# Fitting an antibody to a bacterial DUF2188 protein

One aspartate stands out on this target, a bacterial DUF2188 domain-containing protein. It sits in a loop, where the starting antibody Fv hydrogen-bonds to both its backbone and its side chain. Every structure and binding effect described here is computed, not measured.

Target sequence: MASREQNEHKFTHWVTLPGGGRRYWLEISGRHGWYARYVKEVDATEQTTRFCQEIYNPSGELVEVHEKFPTDKGHRKVR

Starting antibody: VH: EVKLVESGGGLVKPGGSLKLSCTASGITLSENGISWVRQIPEKRLEWVASINADGSTYYPDSVKGRFTISRDNVRNILYLQMSSLRSEDTALYYCARGSSFDYWGQGTLVTVSS VL: DIVMTQAAFSNPVTLGTSASISCRSTKSENPYGFPNEVYWYLQKPGQSPQLLIYQMLERASGVPDRFSSSGSGTDFTLRISRVEAEDVGVYYCAQEDHNYHTFGGGTKLEIK

Here is the predicted structure of the unmutated complex.
């Protein structure tokens, strides 16, 4: 499993969650104001509890999610 | 903990049909995407079918119209119905979880030969 | 259609040195204009493929930190520092574009 230092290096943004875990994210820009976030959540021992890709439209609205862990449901439209 | 076991492979003549099974444990097919990936002996890997958690299905052009992926969510079994088989369909067929293929079975061999 | 190209063989490497495996794609962006997801797999002799790195960001569970990946545009690289005997096998890259998957032809890593 990745260390906290490795996660901080890869996912340049994070917040602390209740219980001492963290939510990390990395934004990737696309064309015409679209962007994605790769989101990783960990517990207090830095064990991954959730990983997904989020896709946002130019207005900042979430439109698609790909849950990858603990289950991988495939690409799913939210709007 | 996750275990995928393929079965149903065998020898089949060109133009024939065969149905493969993949029994899954440690994951739930109604909550996970799962795919069939084949490997030509000693050669490349080729994705051939996927079914997402929502039931949507996807195929490459090489098998579209000949192969059908399906599942039984009660028994937690994935299927691949193959028809109009050709010699180029000869391969070891794996089932693999998700879009990342983070778990693979051991494969079941399909041989299409006269 | 996406084509992923790999050389069939790497140069044989000495244990303890670094190796690089390259992968090239004919297309690297999805319709939104950000990179398609790239994956790396190892198939050891007689085994099923195993995931090493998904989406250029994460090593799979149990994969040593001496495995890393990089790339931009259509060129992708898997790097293995301090190569060990257990690293022998065929390395595949793959690209995922919204439910469609394409594998490279595989690169065999050999130890001197």
């Amino acid at each position: 499993m990745a260390s906290r230092e490795q996660n901080e290096h890869k996912f340049t943004h994070w917040v602390t969650l209740p219980g001492g875990g963290r939510r990390y994210w990395l934004e990737i820009s696309g064309r015409h104001g679209w962007y994605a976030r790769y989101v990783k959540e960990v517990d207090a021992t830095e064990q991954t509890t959730r990983f997904c890709q989020e896709i946002y439209n130019p207005s900042g609205e979430l439109v698609e999610v790909h849950e990858k862990f603990p289950t991988d449901k495939g690409h799913r439209k939210v709007r | 903990e996750v275990k995928l076991v393929e079965s149903g492979g065998g020898l089949v003549k060109p133009g024939g049909s065969l149905k493969l099974s993949c029994t899954a444990s440690g994951i739930t097919l109604s909550e996970n995407g799962i795919s069939w990936v084949r490997q030509i002996p000693e050669k490349r890997l080729e994705w051939v079918a996927s079914i997402n958690a929502d039931g949507s299905t996807y195929y490459p052009d090489s098998v579209k119209g000949r192969f059908t992926i399906s599942r039984d969510n009660v028994r937690n079994i994935l299927y691949l119905q193959m028809s109009s088989l050709r010699s180029e369909d000869t391969a070891l067929y794996y089932c693999a979880r998700g879009s990342s293929f983070d778990y693979w079975g051991q494969g079941t061999l399909v041989t299409v030969s006269s | 259609d996406i084509v992923m190209t790999q050389a069939a063989f790497s140069n044989p490497v000495t244990l303890g040195t670094s190796a690089s495996i390259s992968c090239r794609s004919t297309k690297s962006e999805n319709p939104y204009g950000f990179p398609n997801e790239v994956y790396w797999y190892l198939q050891k002799p007689g085994q099923s493929p195993q995931l090493l790195i998904y989406q250029m960001l994460e090593r799979a569970s149990g994969v040593p930190d001496r495995f890393s990946s990089s790339g931009s545009g259509t060129d992708f690289t898997l790097r293995i520092s301090r190569v060990e005997a257990e690293d022998v096998g065929v390395y595949y890259c793959a690209q995922e574009d919204h439910n469609y998957h394409t594998f490279g032809g595989g690169t065999k890593l050999e130890i001197k």

Numbering is sequential along each chain. Each candidate is compared with the parent sequence, the best design so far, and its replacements carry forward only where stated.

## The target's loops and central strands

Could heavy-chain Glu31 to Thr and light-chain Glu37 to Thr give a tighter hold on the target? Prediction: no, a far looser one.

In the parent sequence, light-chain Glu37 hydrogen-bonds to target Tyr38 and Gln53 and forms a salt bridge with Lys68, while heavy-chain Glu31 only grazes the target. Short, neutral threonine cannot supply that bridge, a plausible cost, but the candidate yields no reliable structure to check.

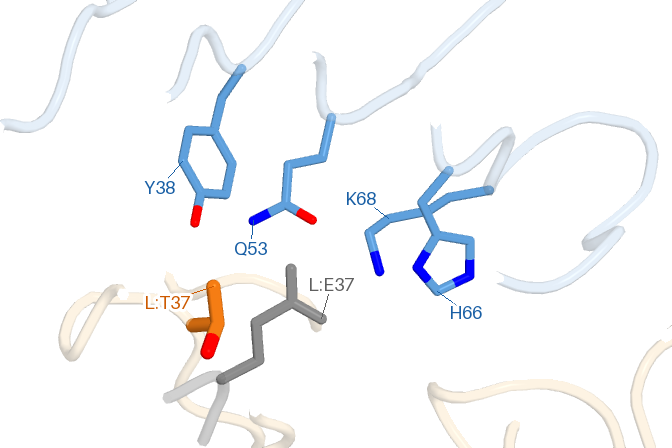
Light-chain Glu37 to Thr, old side chain gray and new orange, with target Tyr38, Gln53 and Lys68 in blue. Dashes in these pictures mark polar contacts in a single prediction; the text follows the consensus of the predictions, so the two can differ.

Do light-chain Pro31 to Ser and His98 to Phe strengthen or weaken the complex? Prediction: they do neither.

Serine keeps proline's backbone hydrogen bond to target Arg31. In CDR-L3, phenylalanine gives up histidine's hydrogen bond to target Glu64 but rests against Ile55, Glu64 and His75, so packing may offset lost polar contacts.

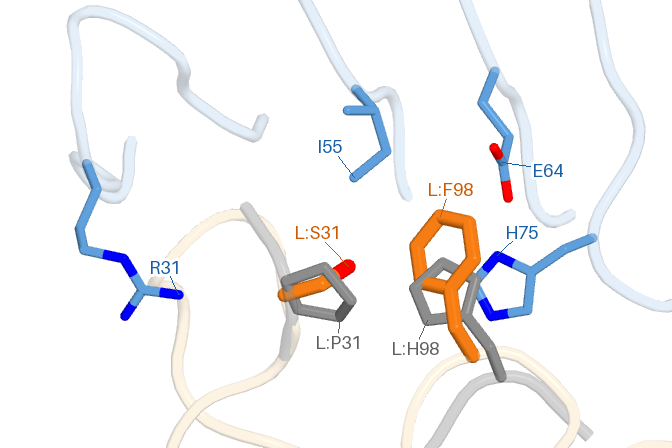
Light-chain Pro31 to Ser and His98 to Phe, with target Arg31, Ile55, Glu64 and His75.

Would heavy-chain Ser99 to Lys and Ser100 to Arg help or hurt the interaction? Prediction: hurt, badly.

In CDR-H3, Ser99 hydrogen-bonds to target His66 and the loop aspartate, Asp72, which its neighbor Ser100 only brushes. The candidate cannot be placed reliably. Despite their complementary charge, the long side chains probably lack room.

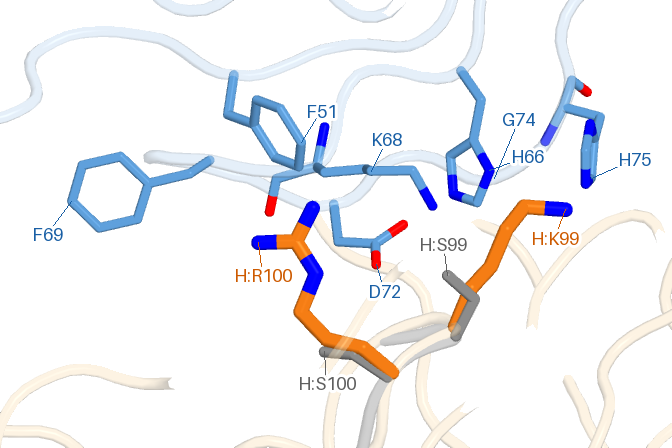
Heavy-chain Ser99 to Lys and Ser100 to Arg, overlaid on the parent's pose, with target His66 and Asp72.

Could heavy-chain Gly33 to Tyr and light-chain Gln55 to Asn tighten the hold? Prediction: yes, and both enter the parent sequence.

In CDR-H1, tyrosine keeps the backbone hydrogen bond with target Asp72 and adds packing against Lys73 and Gly74. In CDR-L2, the shorter asparagine loses glutamine's packing against target Tyr38. The ring seems the likelier benefit, though it is not tested alone.

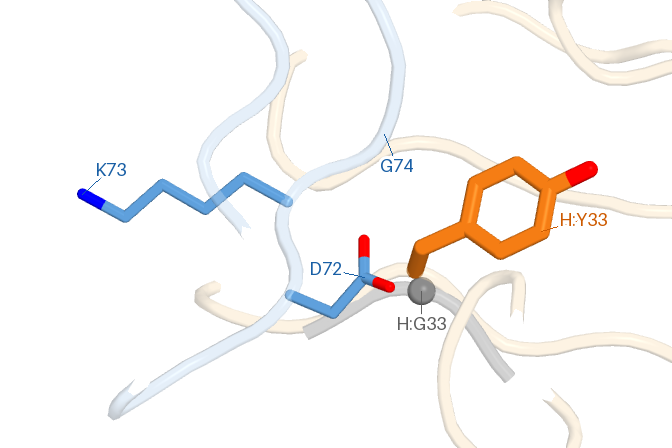
Heavy-chain Gly33 to Tyr, with target Asp72, Lys73 and Gly74.

## The light-chain surface

Do light-chain Phe34 to Glu and Leu57 to Pro strengthen or weaken the complex? Prediction: neither.

Glutamate abandons phenylalanine's broad contact with a target patch including Trp34, Ala36 and Ile55. Proline loses leucine's backbone bond to target Lys10 and its packing against Tyr38. The contacts do not explain why such losses are tolerated.

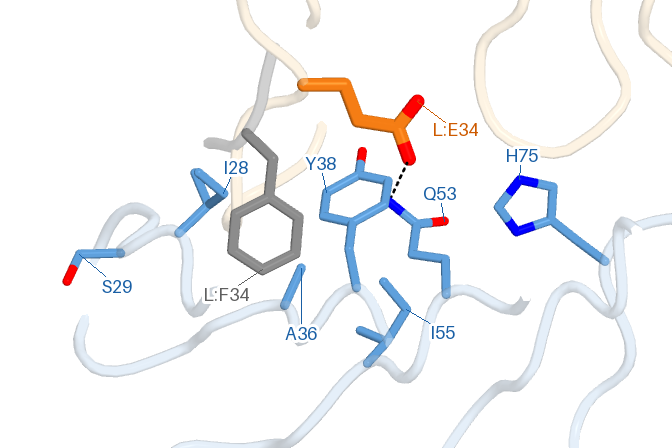
Light-chain Phe34 to Glu, with target Ala36, Tyr38, Gln53 and Ile55.

Would light-chain Asn55 to Gln and His101 to Tyr help or hurt? Prediction: neither, really.

Glutamine settles against target Phe51, which asparagine only skims, while neither side chain at light-chain 101 makes lasting contact. Salt bridges to target Lys40 and Lys68 disappear elsewhere, perhaps canceling the added packing.

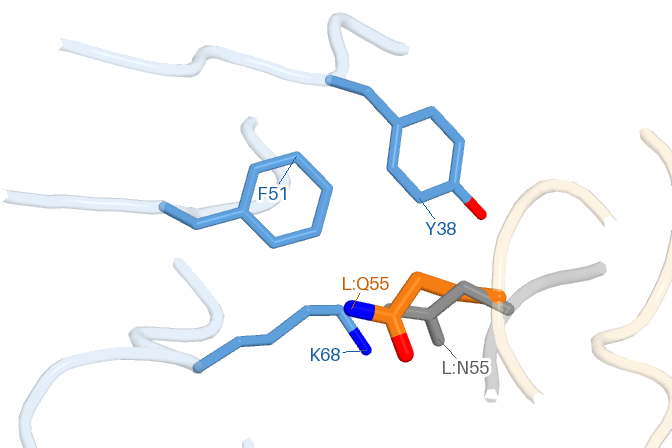
Light-chain Asn55 to Gln, with target Tyr38, Phe51 and Lys68.

Could light-chain Asn30 to Asp and Asn36 to Leu give a tighter hold? Prediction: yes, so this becomes the parent sequence.

Before and after, light-chain position 30 only brushes target Arg31, and light-chain position 36 has no steady partner. Aspartate may suit the nearby positive charge, or the pair may reshape CDR-L1, as a new contact between light-chain Phe34 and target Ile28 suggests. Direct contacts leave the cause open.

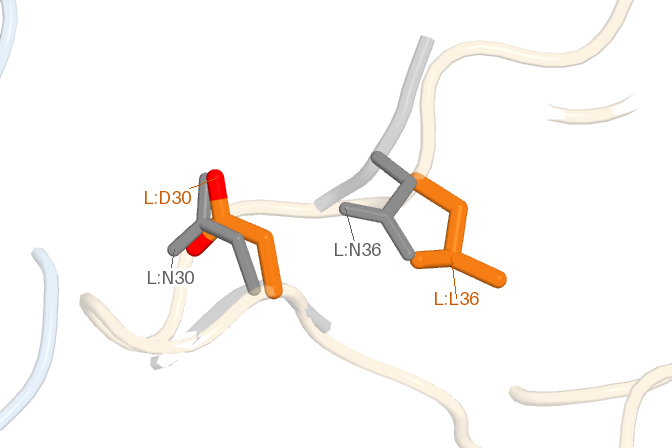
Light-chain Asn30 to Asp and Asn36 to Leu, with no target residue close enough to draw.

## Around the target's basic residues

Do heavy-chain Ala53 to Tyr and light-chain Asn55 to Gln strengthen or weaken the complex? Prediction: they weaken it.

In CDR-H2, tyrosine gains a hydrogen bond to target Arg76 but loses alanine's backbone pairing with Lys73. Glutamine adds packing against target Phe51 and Lys68. Since it is tolerated in an earlier candidate, suspicion falls on the bulky ring disturbing the backbone fit.

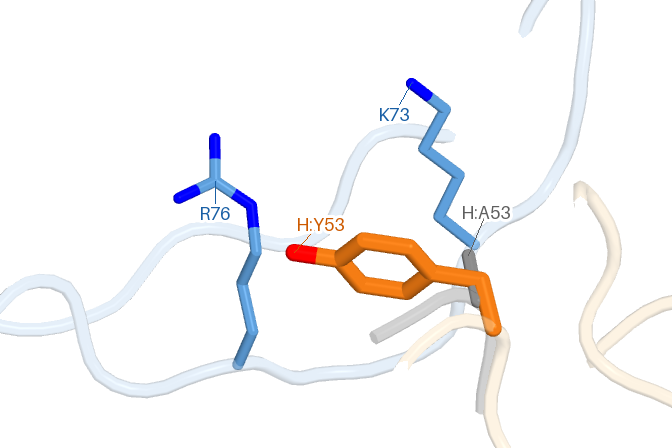
Heavy-chain Ala53 to Tyr, with target Lys73 and Arg76.

Would light-chain Phe34 to Trp and Glu58 to Asp help or hurt? Prediction: hurt.

Tryptophan covers much the same patch as phenylalanine, and aspartate turns a glancing contact with target Lys10 into a salt bridge. However, light-chain Tyr32 loses its hydrogen bond to target Glu64, possibly because the larger ring nudges it aside.

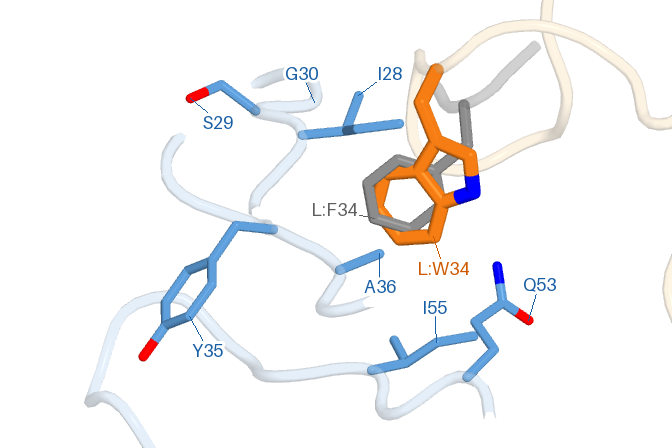
Light-chain Phe34 to Trp, with target Ile28, Ala36 and Ile55.

Could light-chain Glu29 to Leu and Tyr100 to Leu tighten the hold? Prediction: no, it loosens.

Uncharged leucine cannot keep glutamate's salt bridge with target Arg31, the most visible cost. Light-chain position 100 has no steady target contact either way, though losing its ring could affect the antibody's own packing.

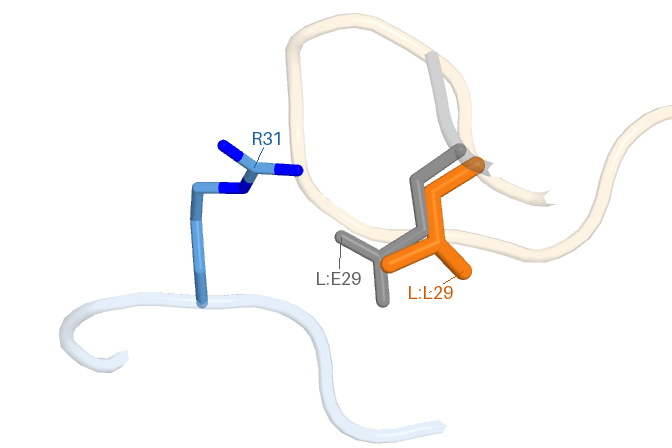
Light-chain Glu29 to Leu, with target Arg31.

Do light-chain Pro31 to Glu and Asn55 to Gln strengthen or weaken the complex? Prediction: they do neither.

Glutamate retains the backbone bond to target Arg31 without adding a salt bridge. Glutamine loses only a faint contact with target Lys68, so the interface changes little.

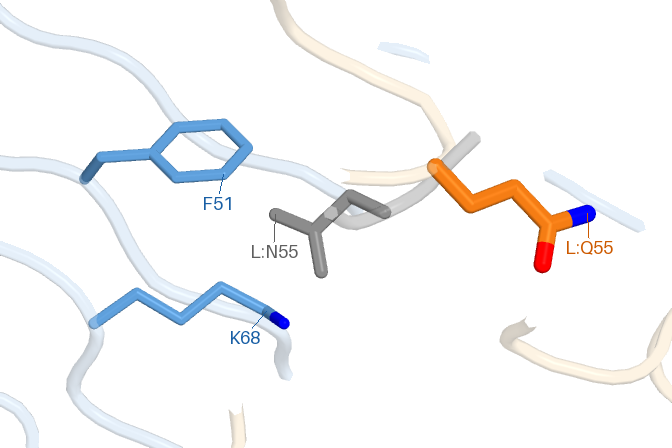
Light-chain Asn55 to Gln, with target Phe51 and Lys68.

Would heavy-chain Ser56 to Asp and light-chain Pro31 to Tyr help or hurt? Prediction: help, and the parent sequence takes both.

In CDR-H2, aspartate forms a salt bridge with target Arg79, where serine has no stable partner. Tyrosine preserves the backbone bond to target Arg31. The new charge pair is an appealing explanation, but either replacement could contribute.

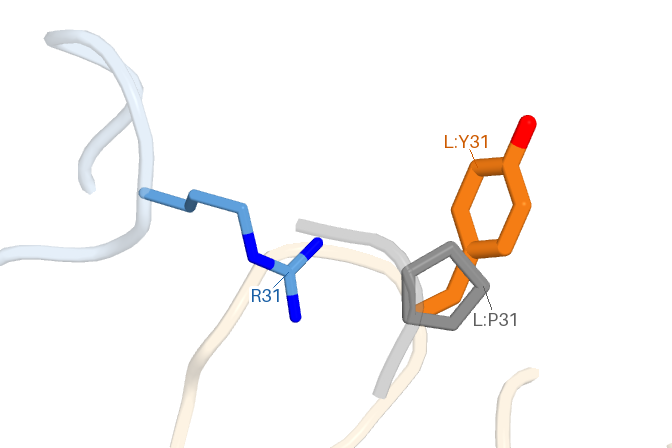
Light-chain Pro31 to Tyr, with target Arg31.

## The target's C-terminal loop and nonpolar patch

Could heavy-chain Asn52 to Gln and Ser100 to Lys give a tighter hold? Prediction: no, it stays similar.

Glutamine loses asparagine's hydrogen bond to the target His75 backbone, apparently at little cost. Lysine, like serine, merely grazes target Asp72, hinting that the earlier CDR-H3 setback owes more to replacing heavy-chain Ser99.

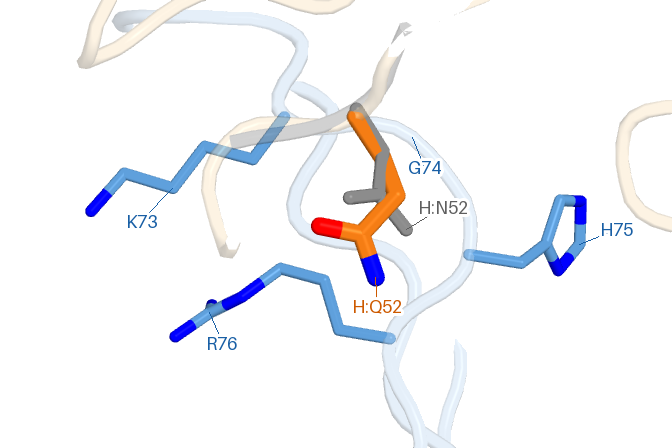
Heavy-chain Asn52 to Gln, with target Lys73 through Arg76.

Do heavy-chain Tyr33 to Glu and light-chain His98 to Asn strengthen or weaken the complex? Prediction: they weaken it.

Glutamate keeps the backbone bond but brings a like charge beside target Asp72 and stops packing against Lys73. Asparagine loses histidine's hydrogen bonds to target Glu64 and His75. Repulsion and lost contacts may both matter.

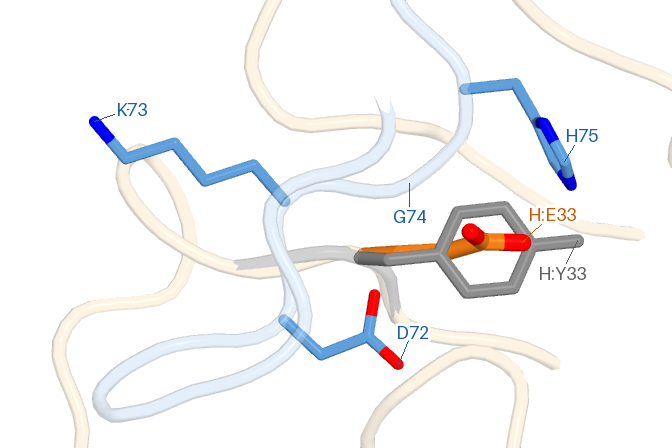
Heavy-chain Tyr33 to Glu, with target Asp72 through His75.

Would heavy-chain Asn52 to Glu and light-chain Asn99 to Ser help or hurt? Prediction: hurt, by a wide margin.

Both asparagines hydrogen-bond to the target His75 backbone. Glutamate keeps its bond, but serine does not. Heavy-chain Asp54 also loses its salt bridge with target Arg76, so another negative charge may unsettle an already acidic CDR-H2.

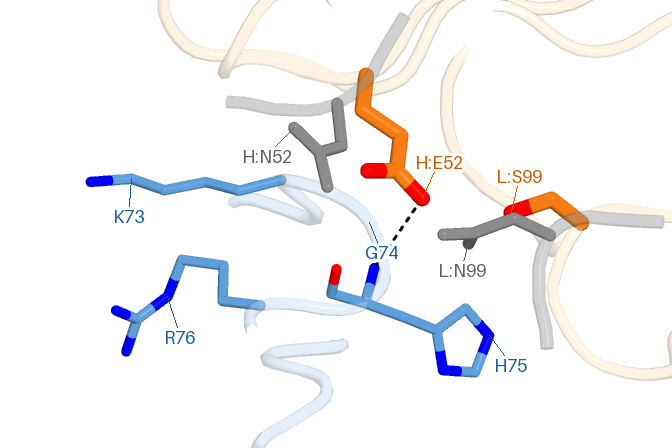
Heavy-chain Asn52 to Glu and light-chain Asn99 to Ser, with target Lys73 through Arg76.

Could heavy-chain Asp56 to Gly and light-chain Phe34 to Leu tighten the hold? Prediction: no, it remains about the same.

Glycine removes the bridge to target Arg79, which therefore seems dispensable. Leucine covers less than phenylalanine but still meets target Ile28, Gly30 and Ala36, and new packing by light-chain Tyr32 and Pro35 may compensate.

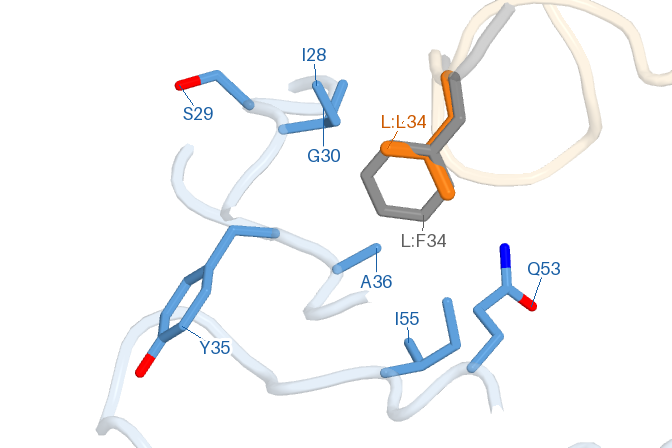
Light-chain Phe34 to Leu, with target Ile28, Gly30, Ala36 and Ile55.

## The whole interface

The best design carries heavy-chain Gly33 to Tyr and Ser56 to Asp, plus light-chain Asn30 to Asp, Pro31 to Tyr, Asn36 to Leu and Gln55 to Asn. It is predicted to be a far better binder than the starting antibody.

Final antibody: VH: EVKLVESGGGLVKPGGSLKLSCTASGITLSENYISWVRQIPEKRLEWVASINADGDTYYPDSVKGRFTISRDNVRNILYLQMSSLRSEDTALYYCARGSSFDYWGQGTLVTVSS VL: DIVMTQAAFSNPVTLGTSASISCRSTKSEDYYGFPLEVYWYLQKPGQSPQLLIYNMLERASGVPDRFSSSGSGTDFTLRISRVEAEDVGVYYCAQEDHNYHTFGGGTKLEIK

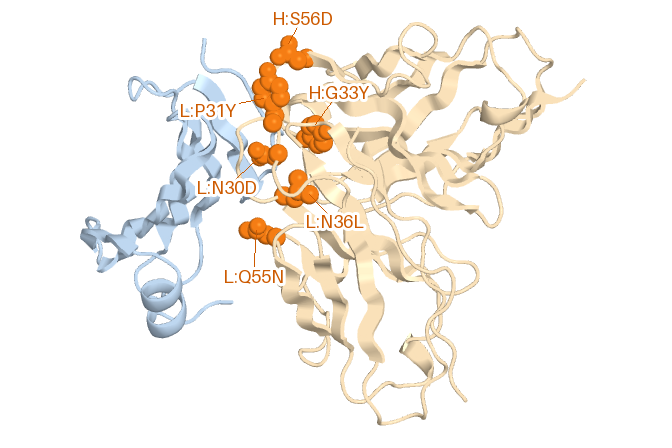
The final complex, target pale blue and antibody pale orange, with replaced side chains as orange spheres.

Along the target loop from Asp72 to Arg76, the predictions favor a close backbone fit: small residues at heavy-chain 53 and 99, an aromatic ring at heavy-chain 33, and heavy-chain Asp54 opposite target Arg76. They also favor light-chain Asn99 and a ring at light-chain 98 against target His75.

Elsewhere, they favor acidic light-chain residues 29 and 37 facing target Arg31 and Lys68, with light-chain Tyr32 bonded to target Glu64. Light-chain position 31 makes its contact through the backbone and accepts varied side chains.

Because the replacements come in pairs, these preferences remain inferences. The predicted risks are extra bulk at heavy-chain 53 and 99 or light-chain 34, negative charge at heavy-chain 33 or 52, and removing the acids at light-chain 29 and 37.